The target was a GIY-YIG domain-containing protein from candidate-phyla bacteria. Its site comprised an exposed strand edge and the helices flanking it.

Target sequence: MYYVYVIKSESGRIYVGRTSDLKRRIEEHQNGKNRTTKRMGKIRLIFYEAFLAKEDSIRRERYFKTNPGKKSLKLILRESIMLQSIIK

Starting 68-residue minibinder: EDDEGLLLVRIVAPKSAGDDLRAGVRPAREVARAVGARRVIVTFVIDGRPYTAPLSRAAALLRRVLAQ

A model of the two together, with the target as the first chain:
């Protein structure tokens, strides 16, 4: 499995990453071992997508790093929150 | 009700992937605990069609979808 993930700082900054080992990568971010996210302080994993094909994960990460991709992420997160509230 | 503790998980694959789709869910429990998530919502996107359940029901949902 290949993962595209999204972490969020307390200040609201978003980081999109890709990995084949999600647990290890999240631990690295939490321990300040990633140069880009070290500046973000405390982070929380808010979303991930899993793919069988590596190429799908690469295209998805690239897309989520664009401005349209970031807007799409906000919609995905909002829709999931609404679905949770509708569960009867 | 606390959306700050929410983790969203999507697993995208063809139906032919079968039980391999479960591998995408496995990290969710370990990672959710590490990051303090209280709720995990899983969506399987199988052949472009979404199927959503809370993590506690995701395995049963997947079995039903794969049995179709």
């Amino acid at each position: 499995m290949y993962y595209v993930y999204v972490i969020k700082s307390e200040s609201g900054r978003i980081y999109v990453g890709r990995t084949s080992d999600l647990k290890r990568r999240i631990e690295e971010h939490q321990n300040g071992k990633n140069r880009t996210t070290k500046r973000m302080g405390k982070i929380r994993l808010i979303f991930y997508e899993a793919f069988l094909a590596k190429e799908d994960s690469i295209r998805r990460e690239r897309y989520f790093k664009t401005n349209p991709g970031k807007k799409s992420l906000k919609l995905i997160l909002r829709e999931s929150i609404m679905l949770q509230s509708i569960i009867k | 009700e606390d959306d700050e503790g929410l983790l969203l998980v999507r697993i995208v694959a063809p139906k032919s992937a079968g039980d391999d789709l479960r591998a995408g869910v496995r990290p969710a429990r370990e990672v959710a605990r590490a990051v303090g998530a209280r709720r995990v919502i899983v969506t399987f996107v199988i052949d472009g069609r979404p199927y959503t359940a809370p993590l506690s029901r995701a395995a049963a949902l997947l079995r039903r979808v794969l049995a179709q």

The binder's first strand paired with target Ile46 to Ala50, while its first helix lay against target Leu22, Lys23 and Ile26. All structures and outcomes here were computed, not measured.

## Step 1: D3N

Binder Asp3, in the N-terminal loop, rested on target Ile81. The predicted affinity of D3N came out about even with the incumbent, the starting design. Asn3 made a backbone hydrogen bond to target Arg44 instead, perhaps an equal trade.

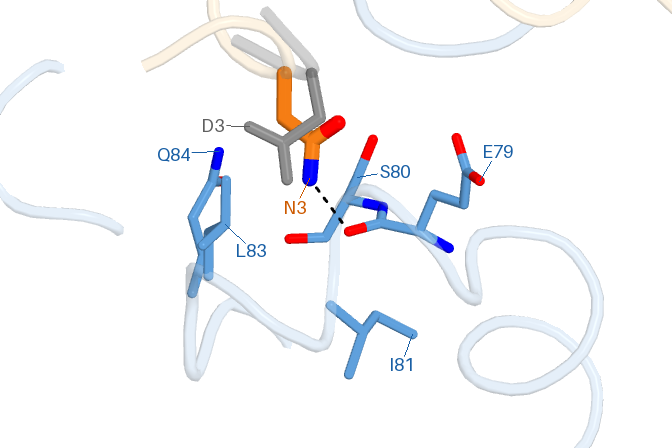
D3N beside target Ser80, Ile81 and Gln84, with the old side chain gray, the new one orange and target residues blue. In every panel, a dashed line is a polar contact in that particular model; the text follows the consensus of the predictions, so the two can differ.

## Step 2: R39I

Arg39, on the binder's second strand, touched target Gln84. Following R39I, predicted binding was essentially unaltered. Isoleucine kept that contact, suggesting it needed no charge.

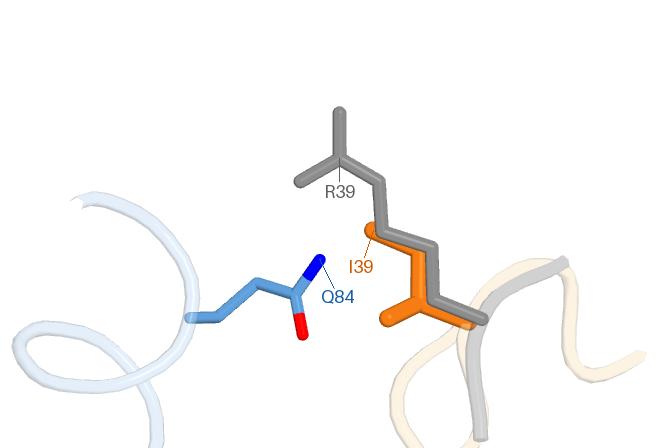
R39I beside target Gln84.

## Step 3: L6P/A28R

Binder Leu6, in the first strand, made a backbone hydrogen bond to target Arg44, and helical Ala28 lay against target Tyr48. When L6P/A28R was modeled, the complex was destabilized. The binder shifted, with Pro6 meeting target Ser80 and Arg28 only grazing Tyr48. Proline's missing amide hydrogen or arginine's bulk could have been responsible.

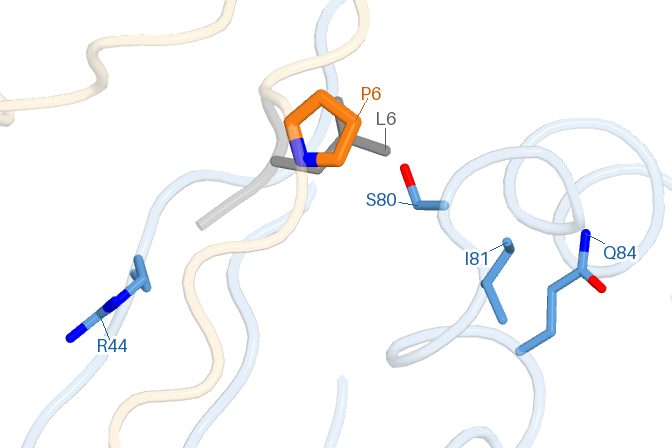
L6P beside target Arg44 and Ser80.

## Step 4: L7I/I11M

Binder Leu7 covered target Leu45, Ile46 and Phe47, and Ile11, further along the strand, touched target Ala50. In predicted affinity, L7I/I11M fell behind the incumbent. Ile7 retained only Leu45. Met11 added target Met1, but binder Val12 lost its backbone bond to Ala50, so the pair may have loosened the strand pairing.

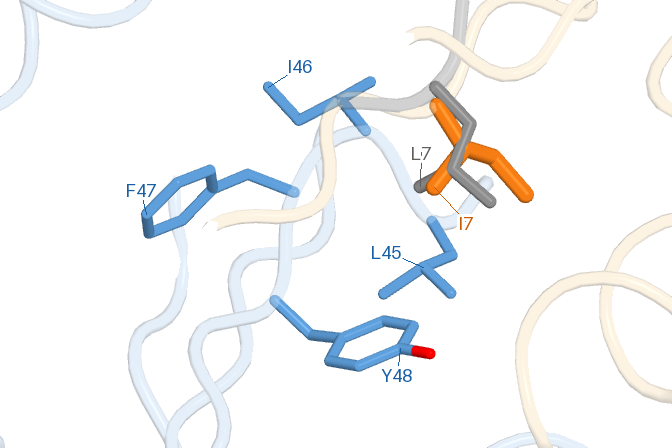
L7I beside target Leu45 to Tyr48.

## Step 5: L7V/V12E

Binder Leu7 was changed again, now with Val12, which bonded to the backbone of target Ala50 and leaned on Phe51. Following L7V/V12E, predicted binding was greatly reduced. Val7 reached only target Leu45, and Glu12 scarcely met Ala50. Shortening one side chain and charging the other probably weakened both ends of the strand.

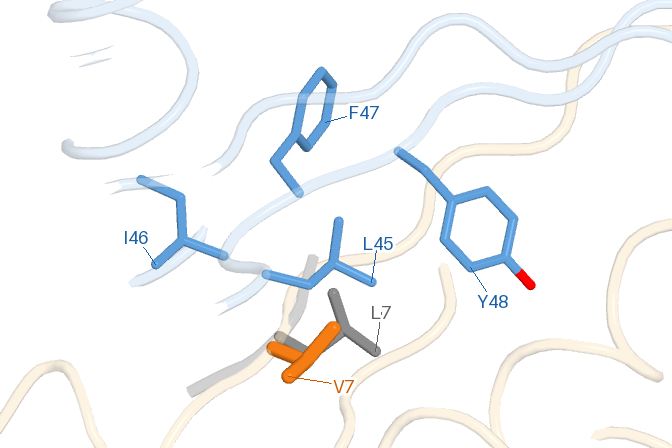
L7V beside target Leu45 to Tyr48.

## Step 6: E4R/A34Q

In the binder's loop, Glu4 grazed target Arg44, while helical Ala34 made a backbone hydrogen bond to target Gln30. When E4R/A34Q was modeled, the complex was stabilized, and this variant became the incumbent. Arg4 found no stable partner and Gln34 kept the same bond, so the contacts did not explain the gain.

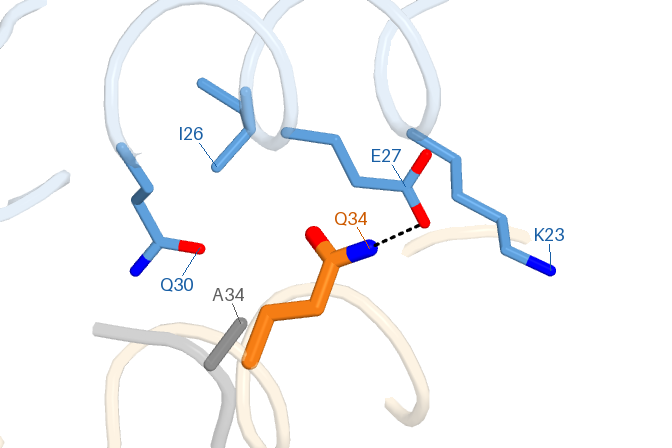
A34Q beside target Lys23, Ile26 and Gln30.

## Step 7: V9L

Binder Val9, mid-strand, sat against target Tyr48. The computed affinity of V9L came out behind the incumbent's. Leucine kept the contact but may have suited the strand less than the smaller, beta-branched valine.

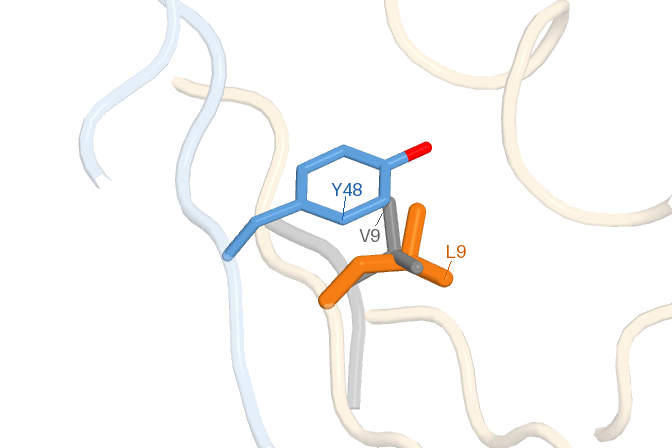
V9L beside target Tyr48.

## Step 8: E1Y/V12M

Binder Glu1 had no lasting contact, whereas Val12 engaged target Ala50 and Phe51. Following E1Y/V12M, predicted binding was reduced. Tyr1 stayed free, and Met12 kept both contacts while adding target Glu49, which left the loss unexplained.

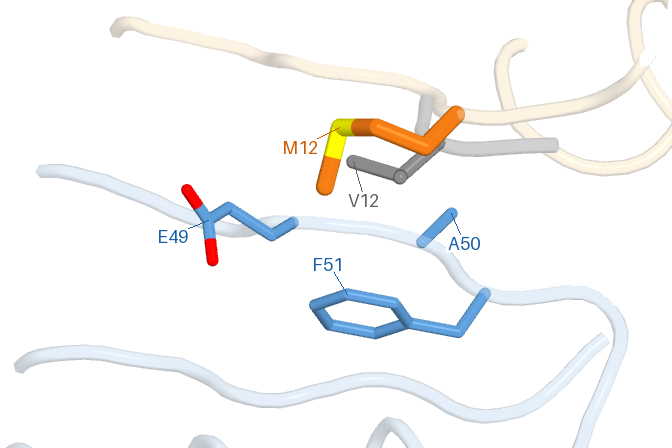
V12M beside target Glu49, Ala50 and Phe51.

## Step 9: V35T

Val35, on the binder's first helix, touched target Leu45. When V35T was modeled, the complex was stabilized, and the change was carried forward. Thr35 also reached target Arg44, and binder Leu7 gained target Tyr48, although binder Leu6 lost its hydrogen bond. A similarly sized but more polar residue may have suited this spot beside an arginine.

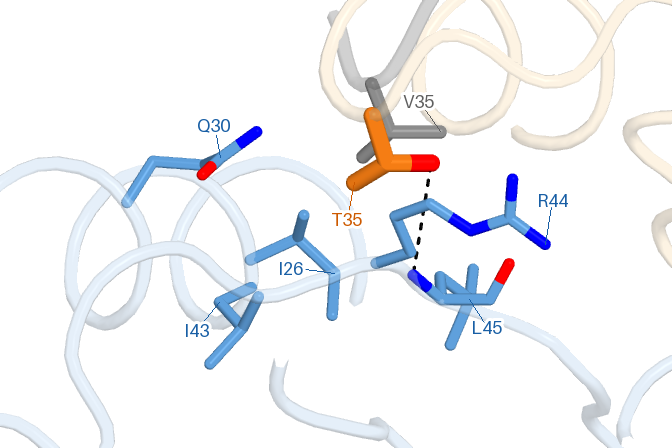
V35T beside target Ile26, Arg44 and Leu45.

## Step 10: E1L

Glu1, at the binder's tip, still lacked a partner. The predicted affinity of E1L was about level with the incumbent's. Leu1 brushed target Ile81, probably too lightly to matter.

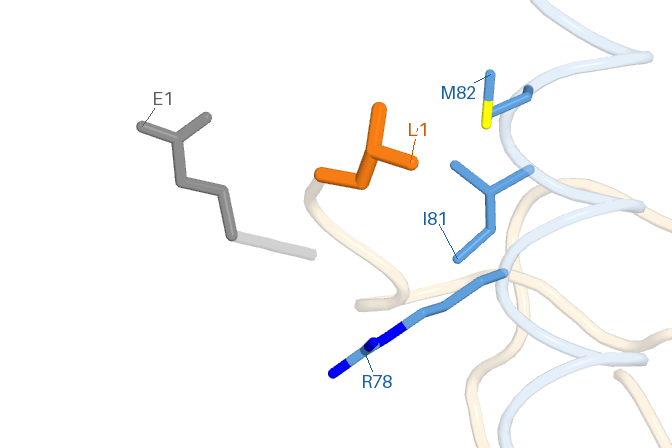
E1L near target Arg78, Ile81 and Met82, with the old binder overlaid on the new pose.

## Step 11: L7Y

Binder Leu7 now spanned target Leu45 to Tyr48. Following L7Y, predicted binding was sharply reduced. Tyr7 held only Ile46, and the binder's helix lost packing against target Leu22 and Lys23. The ring was probably too large for the space leucine had filled.

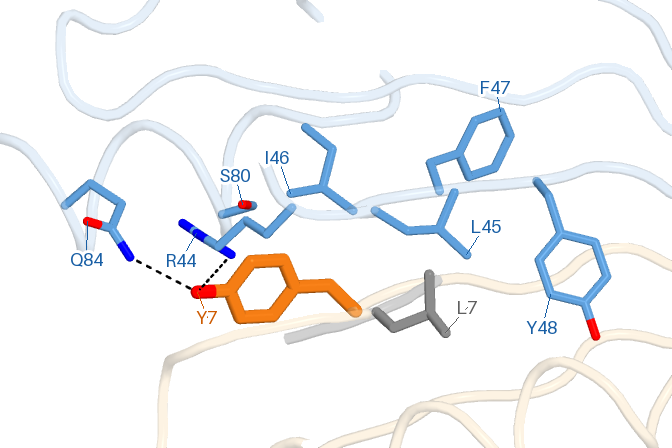
L7Y beside target Arg44 to Tyr48.

## Step 12: E1S/P27E

Binder Glu1 was free, and helical Pro27 rested on target Tyr3, Leu22 and Lys23. With E1S/P27E, the modeled complex was stabilized, and both changes joined the incumbent. Ser1 skimmed target Leu83, and binder Glu27 hydrogen-bonded to target Tyr3. Binder Pro14 and Asp20 gained target Leu52, while backbone bonds from the helix to target Tyr3 and Tyr48 disappeared. The new side-chain bond or removal of a helical proline may have helped, but neither change was tested alone.

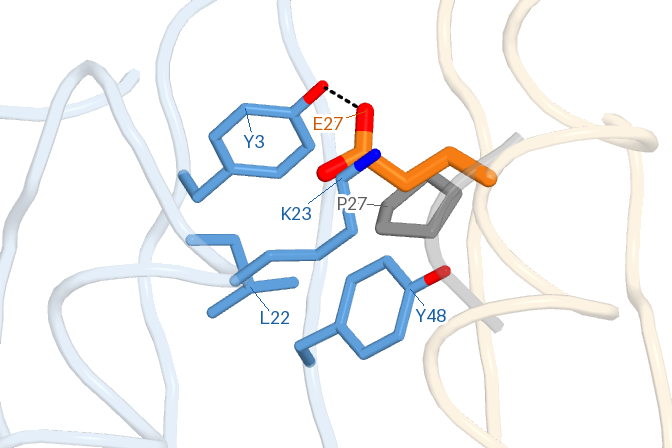
P27E beside target Tyr3, Leu22 and Lys23.

## Step 13: D3N

In this incumbent, binder Asp3 lightly touched target Arg44 and Gln84. The predicted affinity of D3N again came out about even. Asn3 settled on target Leu83, a different partner from before, suggesting a mobile loop.

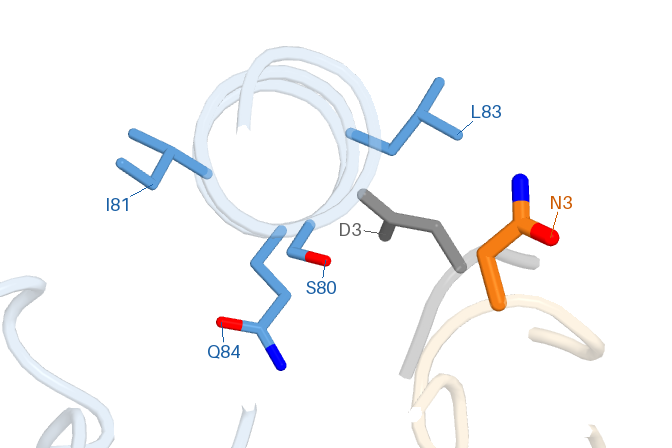
D3N beside target Leu83 and Gln84.

## Step 14: S1Q/F44L

Binder Ser1 skimmed target Leu83, and Phe44, on the binder's second strand, had no persistent target contact. Following S1Q/F44L, predicted binding was essentially unaltered. Neither new residue engaged the target, which likely explained the tolerance.

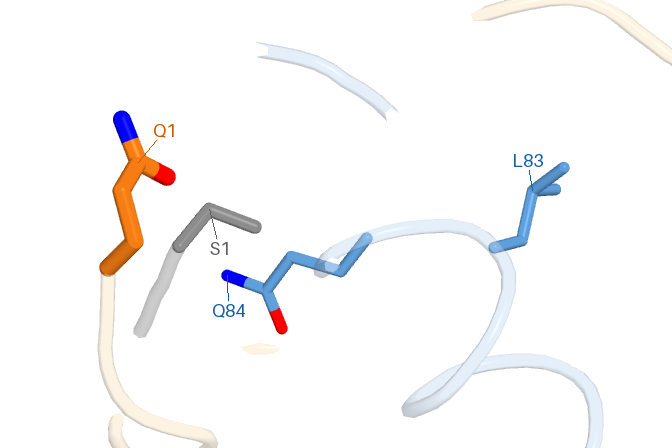
S1Q near target Leu83 and Gln84.

## Step 15: T35M

Binder Thr35 now lay against target Ile26 and Leu45. When T35M was modeled, the complex was largely unaffected. Met35 touched target Arg44 and Leu45, and binder Gln34 lost its bond to target Gln30. Threonine's size and hydroxyl therefore seemed dispensable here.

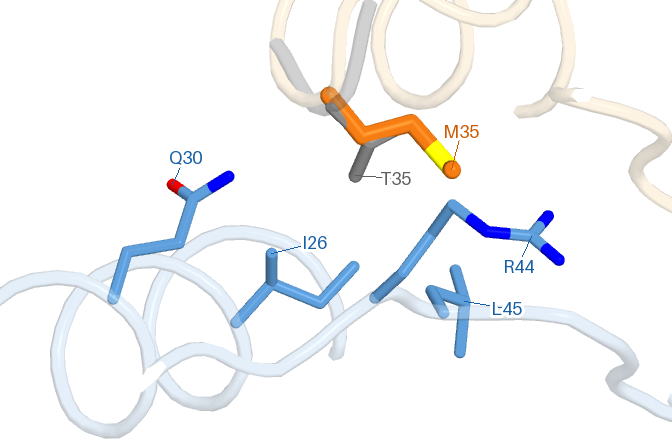
T35M beside target Ile26, Arg44 and Leu45.

## Step 16: A28M

Binder Ala28 by now only grazed target Tyr48. In computed affinity, A28M roughly matched the incumbent. Met28 made equally slight contact, its flexible chain perhaps turning aside.

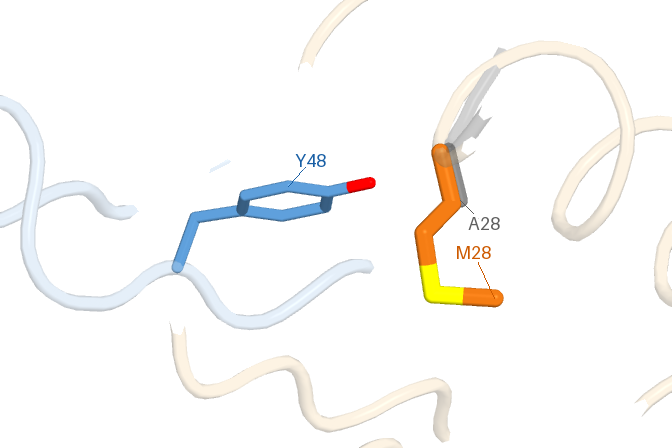
A28M beside target Tyr48.

## Step 17: L6W/L8I

Binder Leu6 contacted target Arg44 and Ser80, while binder Leu8 paired with target Ile46 and Tyr48 and touched Phe47. Following L6W/L8I, predicted binding was about the same. Trp6 reached target Ile81 and Gln84, and Ile8 added target Leu77 and Ser80. The backbone bonds survived and may have mattered more than extra packing.

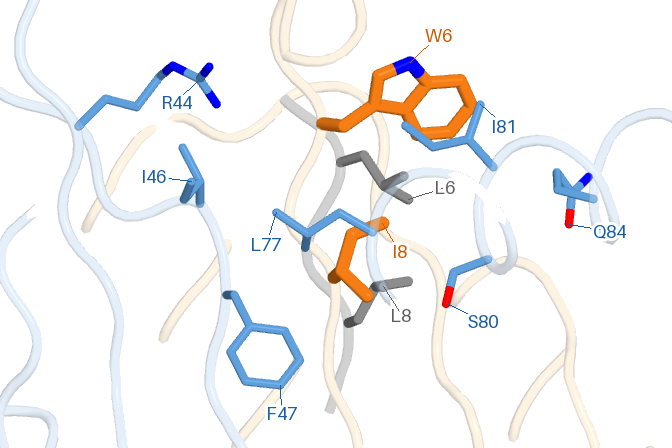
L6W/L8I beside target Arg44, Phe47, Leu77 and Ile81.

## The resulting design

The best design was that of step 12, carrying E1S/E4R/P27E/A34Q/V35T. Its interface was confidently modeled, and its predicted binding was far better than that of the start.

Final sequence: SDDRGLLLVRIVAPKSAGDDLRAGVREAREVARQTGARRVIVTFVIDGRPYTAPLSRAAALLRRVLAQ

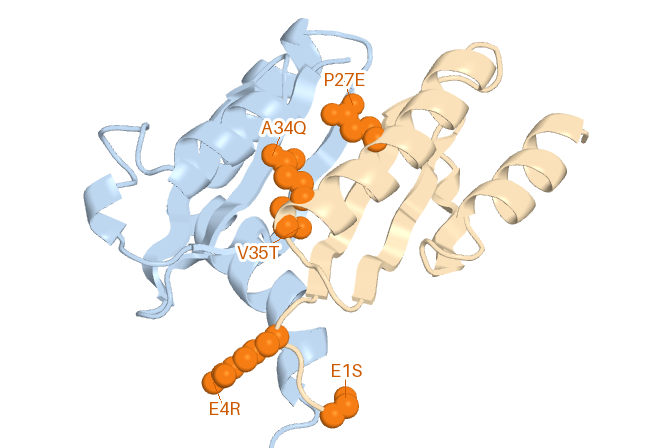
The final complex, with the target pale blue, the binder pale orange and side chains that differ from the start as orange spheres.

The predictions favored a binder strand whose positions 8, 10 and 12 paired with the backbone of target Ile46, Tyr48 and Ala50. Leucine was preferred at 7, where every variant with a replacement fared worse, though only tyrosine was tested alone. Compact valines were favored at 9 and, less certainly, 12. The salt bridges from binder Arg10 to target Glu49 and from binder Glu30 to target Lys23 were retained but never tested.

On the binder's helix, the favored combination was a hydrogen-bond acceptor at 27 facing target Tyr3, hydrophobic Val31, glutamine at 34, and threonine or methionine at 35. Changes at binder positions 1, 3, 39 and 44 showed no benefit of their own. The predictions argued against extra bulk at 7 or 9 and, from paired changes only, against proline at 6, glutamate or methionine at 12, and arginine at 28.